Antibody Fv variants against bleomycin resistance protein

This site on bleomycin resistance protein posed a problem of mixed chemistry. A helical patch, stretches of strand and adjoining loops presented hydrophobic side chains among polar ones, while glycines and alanines left backbone within reach. A binder had to match that uneven surface and pay for any polar groups it took away from water.

Target sequence: MSDALEPALVPELLVTDLDRSIAFWCGLCGFAISYSRPDERFAYIVLGSAHVMLEQVGVGRNWVTSPLQHPLGRGVNFQITVPDSGTLATVLDHAGVELFMQLETKWYRVGEEEAGVQQFLVQDPDGYLVRFQSSAGRRRLGR

Starting Fv: VH: QVQLVQSGAEVKKPGASVKVSCKAFGYTFTSYYIHWVRQAPGQGLEWVGWIVPYDGSTNYAQKFQGRVTMTRDTSISTAYMELSRLRSDDTAVYYCARTLHTHLIFGIWGQGTMVTVSS VL: DIQMTQSPSSVSASVGDRVTIACRASESILFFLNWYQQRPGKAPQLLIYAASKLQSGVPSRFSGSGSGTDFTLTINSLQPEDFATYYCQQAYLVSATFGGGTKLEIK

Here is the predicted structure of the unmutated complex.
Amino acid sequence: MSDALEPALVPELLVTDLDRSIAFWCGLCGFAISYSRPDERFAYIVLGSAHVMLEQVGVGRNWVTSPLQHPLGRGVNFQITVPDSGTLATVLDHAGVELFMQLETKWYRVGEEEAGVQQFLVQDPDGYLVRFQSSAGRRRLGR
Amino acid sequence: QVQLVQSGAEVKKPGASVKVSCKAFGYTFTSYYIHWVRQAPGQGLEWVGWIVPYDGSTNYAQKFQGRVTMTRDTSISTAYMELSRLRSDDTAVYYCARTLHTHLIFGIWGQGTMVTVSS
Amino acid sequence: DIQMTQSPSSVSASVGDRVTIACRASESILFFLNWYQQRPGKAPQLLIYAASKLQSGVPSRFSGSGSGTDFTLTINSLQPEDFATYYCQQAYLVSATFGGGTKLEIK
Repeated sequence: MSDALEPALVPELLVTDLDRSIAFWCGLCGFAISYSRPDERFAYIVLGSAHVMLEQVGVGRNWVTSPLQHPLGRGVNFQITVPDSGTLATVLDHAGVELFMQLETKWYRVGEEEAGVQQFLVQDPDGYLVRFQSSAGRRRLGR
Repeated sequence: QVQLVQSGAEVKKPGASVKVSCKAFGYTFTSYYIHWVRQAPGQGLEWVGWIVPYDGSTNYAQKFQGRVTMTRDTSISTAYMELSRLRSDDTAVYYCARTLHTHLIFGIWGQGTMVTVSS
Repeated sequence: DIQMTQSPSSVSASVGDRVTIACRASESILFFLNWYQQRPGKAPQLLIYAASKLQSGVPSRFSGSGSGTDFTLTINSLQPEDFATYYCQQAYLVSATFGGGTKLEIK
């Protein structure tokens, strides 16, 4: 049994260069490595309750459904809630990372209010699409 | 200004528990991790664990697993660390620290809380 | 766990000197290395993060370098206020670990 709060779903991303992926996910996006297996080029990373596995292609057992082509993860994106997506977008901008979709606030109807979501999209070094989002609060309709 | 203010010094007997508080000021409490780090007299720094105020998730150093509980109350922007079954080698200054944008860079530190465990 | 080894454990130097403190990790931590300064009776303060990035408000006489397993903190032109203990800390694994510290004493 690993951690007591391990999520029921943990995506495993095949990556071309684990160190480069760790630099992005951990160095820029704020994930931390929960554990790793360096001889297998594998890392289990966490950001709050978001858990992701990174495994470098060509080293260990790789579960590949078709030949891989950049960008990886075609047709999949990961929505990850972070404490402050605006700050994270600024960090990525200062690091020279181009966003897939610029920071925006979307308002969604919830009864007599709207709930705000501040979000942006970015691709990791292998092209996996990530939507980082945080709450922008609530506001009343008709104001 | 951004600061963390901790509760006052504690003197405890072996076997007791202690609960240290850390109140945050000047920023959005739920946006940053809170870590706890201790320092025994004349010794170096030792990481105890972290809590994510946003969702309450925690991670504890193996040494403290089963004896430490970290909680928070977002309504008063306060984090707590409770250490149970105290022993004399738990005597230390206990710091809370807030991270920068990444959760392992300790950018803001509380003033420290001295916990003395003596019979 | 990743062991962090600092050397020297203490050093004496004069105002104006250049001082270098070493930190070694037991396995690669890439650039995930932070440095802290702790003055007597005070809480630690962040100096350097990501091996070489200077925290806001830290004087430019402080610099950090290294990657992988070997890292250094350098203080150019030592000042009286730099009398403190310095700690490195790996930020690679969630279970952060600190070096044993280096006490800098001014002659």

All structures and binding outcomes here were computed, and none was measured. Numbering runs sequentially along each chain and follows no antibody scheme. Binder residues carry the prefix VH or VL, and each trial was compared with the working design, the best variant up to that point.

Trial 1. VH Y33W changed a CDR-H1 tyrosine that formed a hydrogen bond to the backbone of target G48. Our calculations indicated that the mutation disfavored complex formation, and the tyrosine stayed. The variant could not be placed reliably on the target, so its contacts were unknown. Tryptophan is larger and holds its hydrogen-bond donor elsewhere, so it probably could not meet the loop backbone as the tyrosine hydroxyl could.

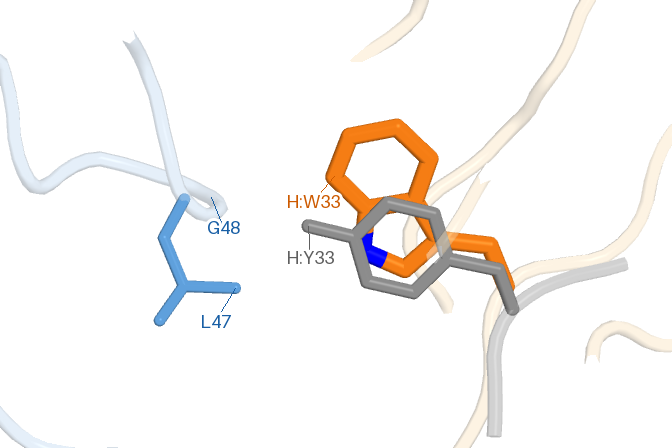
VH Y33W near target L47 and G48, with the old side chain in gray, the new one in orange and target residues in blue. Here and below, any dashes link polar atoms that lie close in one sampled model; the text goes by what most predictions agree on, which may be fewer bonds.

Trial 2. VL L93G removed a CDR-L3 side chain that rested against target I33, a strand residue. The resulting interface was plausibly less stable in the model, and leucine was retained. No dependable bound structure emerged. Glycine presumably gave up hydrophobic cover of target I33, and its extra backbone freedom may also have loosened a loop that hydrogen-bonded to the strand.

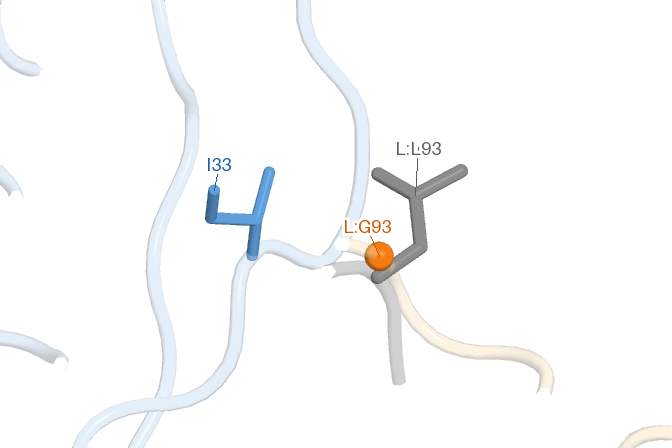
VL L93G beside target I33.

Trial 3. VH S31T added a methyl group to a CDR-H1 serine that only grazed target P83 and D84. Its effect on binding was evaluated, and the computed call was neutral, so serine remained. Threonine made fuller contact with target P83, but that small gain, apparently at the rim of the interface, seemed to matter little.

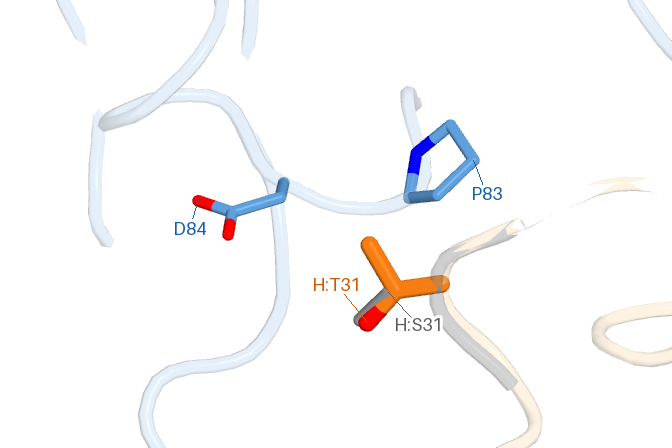
VH S31T with target P83 and D84.

Trial 4. VL V94I enlarged a CDR-L3 valine that lay against target A32 and S34 and shared a backbone-to-backbone hydrogen bond with target I33. The predicted consequence was improved binding, and the variant became the working design. Isoleucine kept the same partners and the hydrogen bond. Elsewhere, VH Y54 lost its contact with target T81, and VH H103 its packing against target F31 and A32. These contacts did not explain the gain. Possibly the extra carbon filled space over the strand, while the retained beta branch favored an extended backbone.

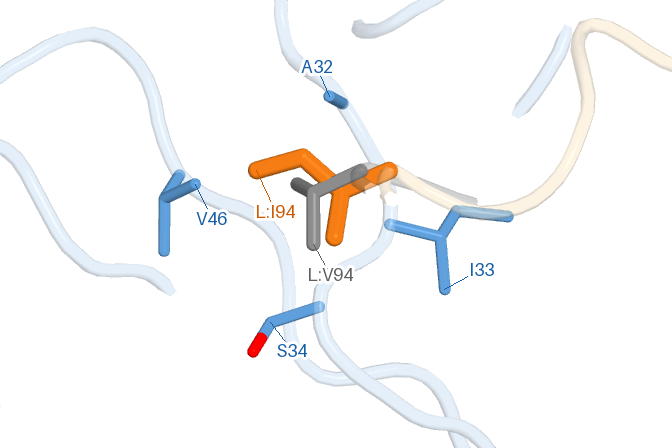
VL V94I with target A32, I33, S34 and V46.

Trial 5. VL Y92V put a small branched side chain in place of a CDR-L3 tyrosine that contacted target I33. In this variant, the modelled association with the target was far weaker than in the working design, which was kept. There was no trustworthy pose to inspect. Valine, although hydrophobic, was likely too short to cover the surface that the ring had reached.

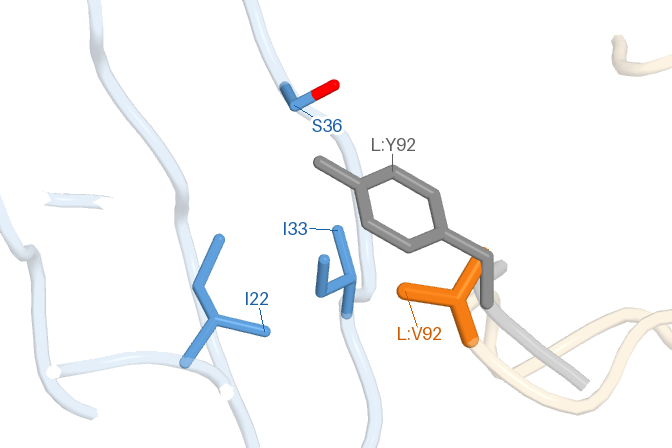
VL Y92V near target I22, I33 and S36.

Trial 6. VL Y92F removed only the hydroxyl from the same tyrosine next to target I33. The prediction was a binder likely looser than the working design, so tyrosine stayed. Phenylalanine still touched target I33, while VH T102 gained a contact with target G30 and VH H103 lost one with target L47. The milder penalty than with valine suggested that both ring and hydroxyl contributed, although no modelled hydrogen bond accounted for the hydroxyl's part.

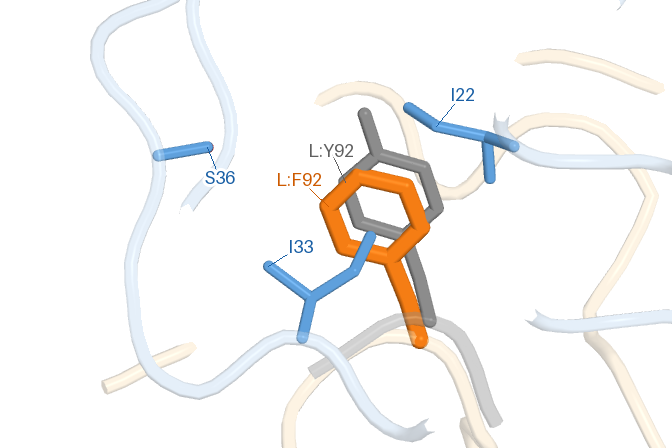
VL Y92F near target I22, I33 and S36.

Trial 7. VL L30E introduced an acid at a CDR-L1 leucine that leaned on target D19 and I22 in the helical patch. Our calculations indicated that this strongly disfavored complex formation, and it was not carried forward. The variant's placement was uncertain. A carboxylate here would probably be repelled by target D19 and make a poor partner for the hydrocarbon of target I22.

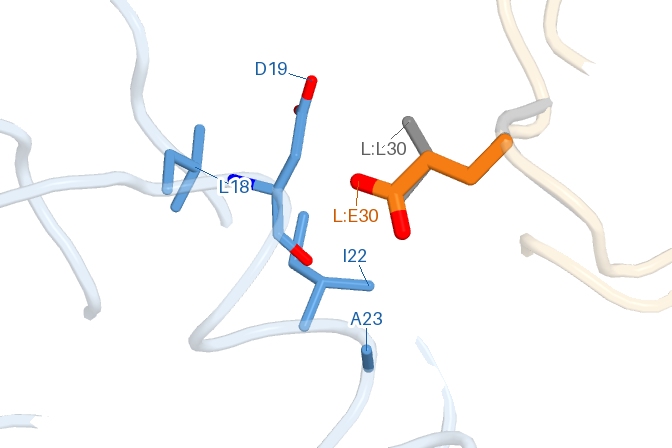
VL L30E, laid onto the earlier design's pose, with target L18, D19, I22 and A23.

Trial 8. VL F32I replaced a CDR-L1 ring that lay across target I22, C26 and G27. The computed interface was plausibly much less stable, and phenylalanine was retained. The model settled on no reliable binding geometry. A flat ring can lie close to a helix where glycine leaves the surface open, and the shorter, branched isoleucine probably could not reproduce that fit.

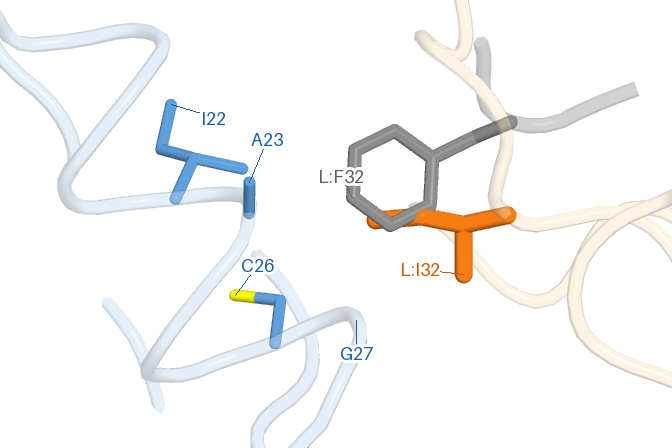
VL F32I with target I22, A23, C26 and G27.

Trial 9. VH Y54L exchanged a CDR-H2 tyrosine, which in the working design sat against target P83, for leucine. On evaluation, the call for predicted binding was neutral, and the working design was unchanged. Leucine also contacted target P83. This loop proline appeared to accept an aliphatic neighbor as readily as an aromatic one.

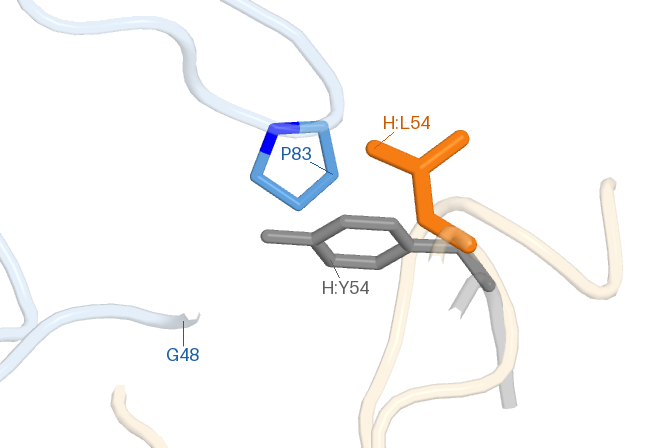
VH Y54L with target G48 and P83.

Trial 10. VH H103E changed a CDR-H3 histidine that hydrogen-bonded to the backbone of target G30 and touched target G30 and L47. Predicted binding worsened as a result, and the mutation was set aside. Glutamate contacted target G30, F31, A32 and L47 and hydrogen-bonded to the backbone of target A32, while VH Y54 regained target T81. The cost of stripping water from a charged group in largely nonpolar surroundings may have outweighed this broader contact.

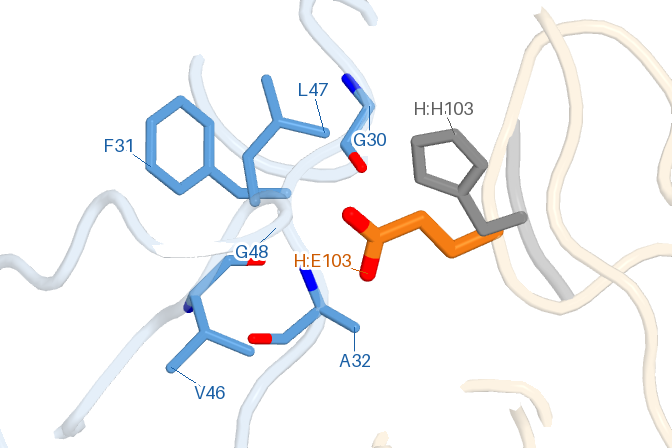
VH H103E among target G30, F31, A32, V46, L47 and G48.

Trial 11. VL L30Y placed an aromatic ring where leucine met target D19 and I22. In this variant, binding was predicted to be far weaker than in the working design, and leucine stayed. No credible pose was obtained. Tyrosine may have been too bulky for the space. Taken with the glutamate result, this suggested a need for a side chain that was both nonpolar and moderate in size.

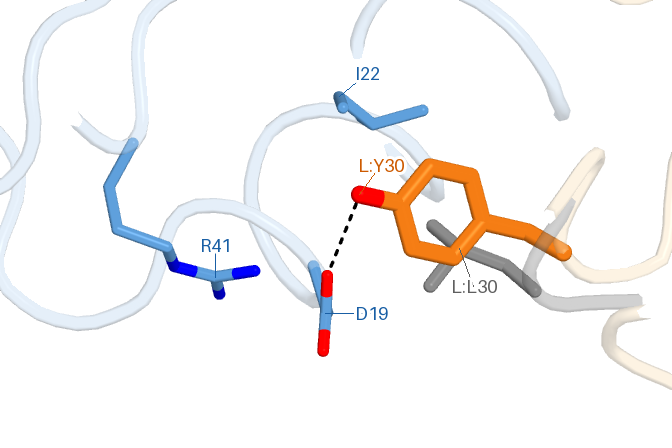
VL L30Y near target D19, I22 and R41.

Trial 12. VH H103P put proline in place of the histidine that bonded to the target G30 backbone and lay against target G30 and L47. The model indicated a likely tighter binder, which became the working design, now carrying VL V94I/VH H103P. Proline nestled against target G30 and A32 without the hydrogen bond. Its ring may have held CDR-H3 in a suitable shape, and it would be easier to bury than histidine or glutamate. Both of those had formed hydrogen bonds here, yet both ranked below proline.

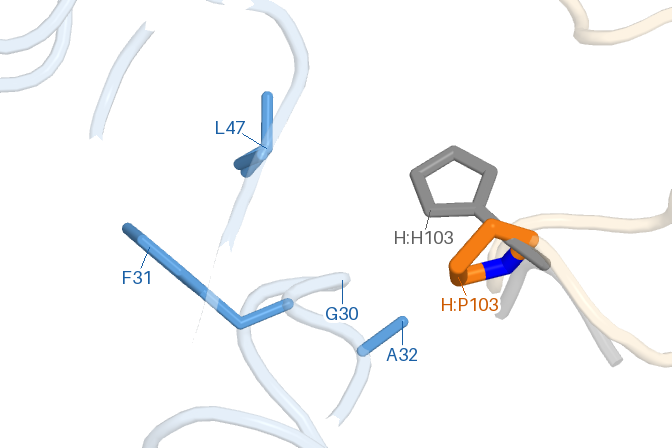
VH H103P with target G30, F31, A32 and L47.

Trial 13. VH T102L altered the neighboring CDR-H3 threonine, which by then made only glancing contact with target C26, G27 and G30. Our calculations indicated that the mutation favored complex formation, and it joined the working design. Leucine settled against target G27. Its longer, nonpolar side chain probably covered helix surface left open by the glycine, which threonine had scarcely reached.

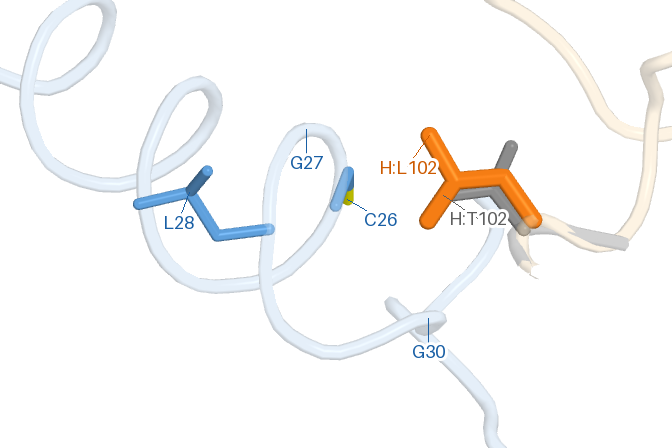
VH T102L with target C26, G27, L28 and G30.

Trial 14. VL I94M replaced the isoleucine that now contacted target A32, I33 and S34 and held the backbone hydrogen bond to target I33. The modelled interface was plausibly far less stable, so isoleucine remained. Methionine kept the hydrogen bond and the contacts with target I33 and S34, and reached target V46. However, it no longer packed against target A32, and neither did VH W50. Since valine and isoleucine had both covered that alanine, a compact, beta-branched side chain seemed to suit the strand better than a long, flexible one.

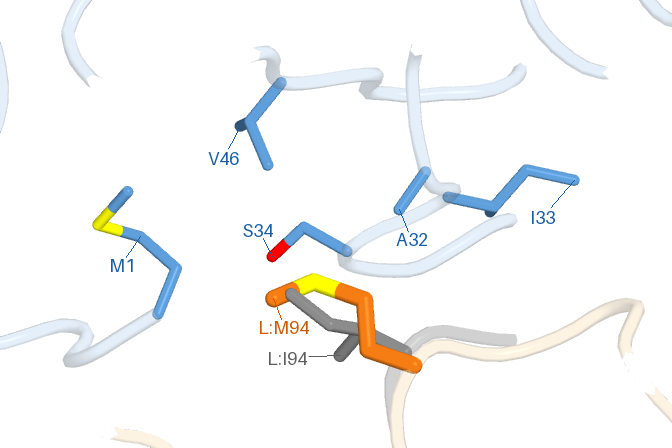
VL I94M with target M1, A32, I33, S34 and V46.

Trial 15. VL F32I was tried again, now alongside both CDR-H3 mutations, with the original ring still spanning target I22, C26 and G27. The computed call on binding was strongly unfavorable, and the working design kept phenylalanine. As before, the bound arrangement could not be resolved with confidence. Evidently VH L102, though it also touched target G27, could not stand in for the ring.

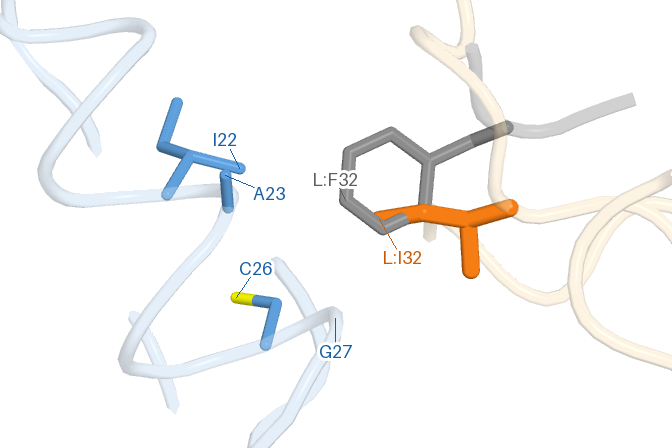
VL F32I beside target I22, A23, C26 and G27.

The best design overall was VL V94I/VH T102L/VH H103P. Its predicted binding was far better than that of the starting Fv, and its interface was modelled with confidence.

Final Fv: VH: QVQLVQSGAEVKKPGASVKVSCKAFGYTFTSYYIHWVRQAPGQGLEWVGWIVPYDGSTNYAQKFQGRVTMTRDTSISTAYMELSRLRSDDTAVYYCARTLHLPLIFGIWGQGTMVTVSS VL: DIQMTQSPSSVSASVGDRVTIACRASESILFFLNWYQQRPGKAPQLLIYAASKLQSGVPSRFSGSGSGTDFTLTINSLQPEDFATYYCQQAYLISATFGGGTKLEIK

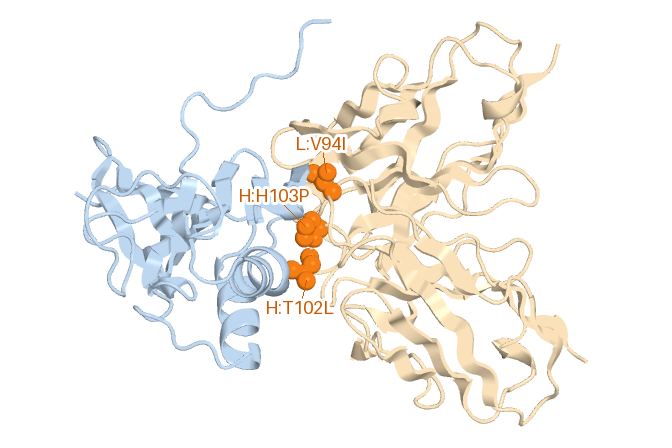
The whole final complex, with the target in pale blue, the binder in pale orange and the side chains that differ from the start as orange spheres.

The predictions favored closely fitted, mostly nonpolar side chains over the target's helical patch and the strand around target I33. On the helical patch, they preferred leucine at VL 30 against target D19 and I22, an aromatic ring at VL 32 across target I22, C26 and G27, and leucine at VH 102 over target G27. Along the strand, they preferred tyrosine at VL 92, leucine at VL 93 and isoleucine at VL 94, whose backbone bonded to target I33. At the loops, they favored proline at VH 103 beside target G30 and tyrosine at VH 33 for the backbone of target G48. VL F31 and VH W50 also made contact but were never varied, while VH 31 and VH 54 each tolerated the substitution tried.

The models argued against acids at VL 30 or VH 103, added aromatic bulk at VL 30 or VH 33, trimming VL 32, VL 92 or VL 93, and methionine at VL 94. Shape and ease of burial appeared to be better guides to predicted binding than extra contacts or a hydrogen bond alone.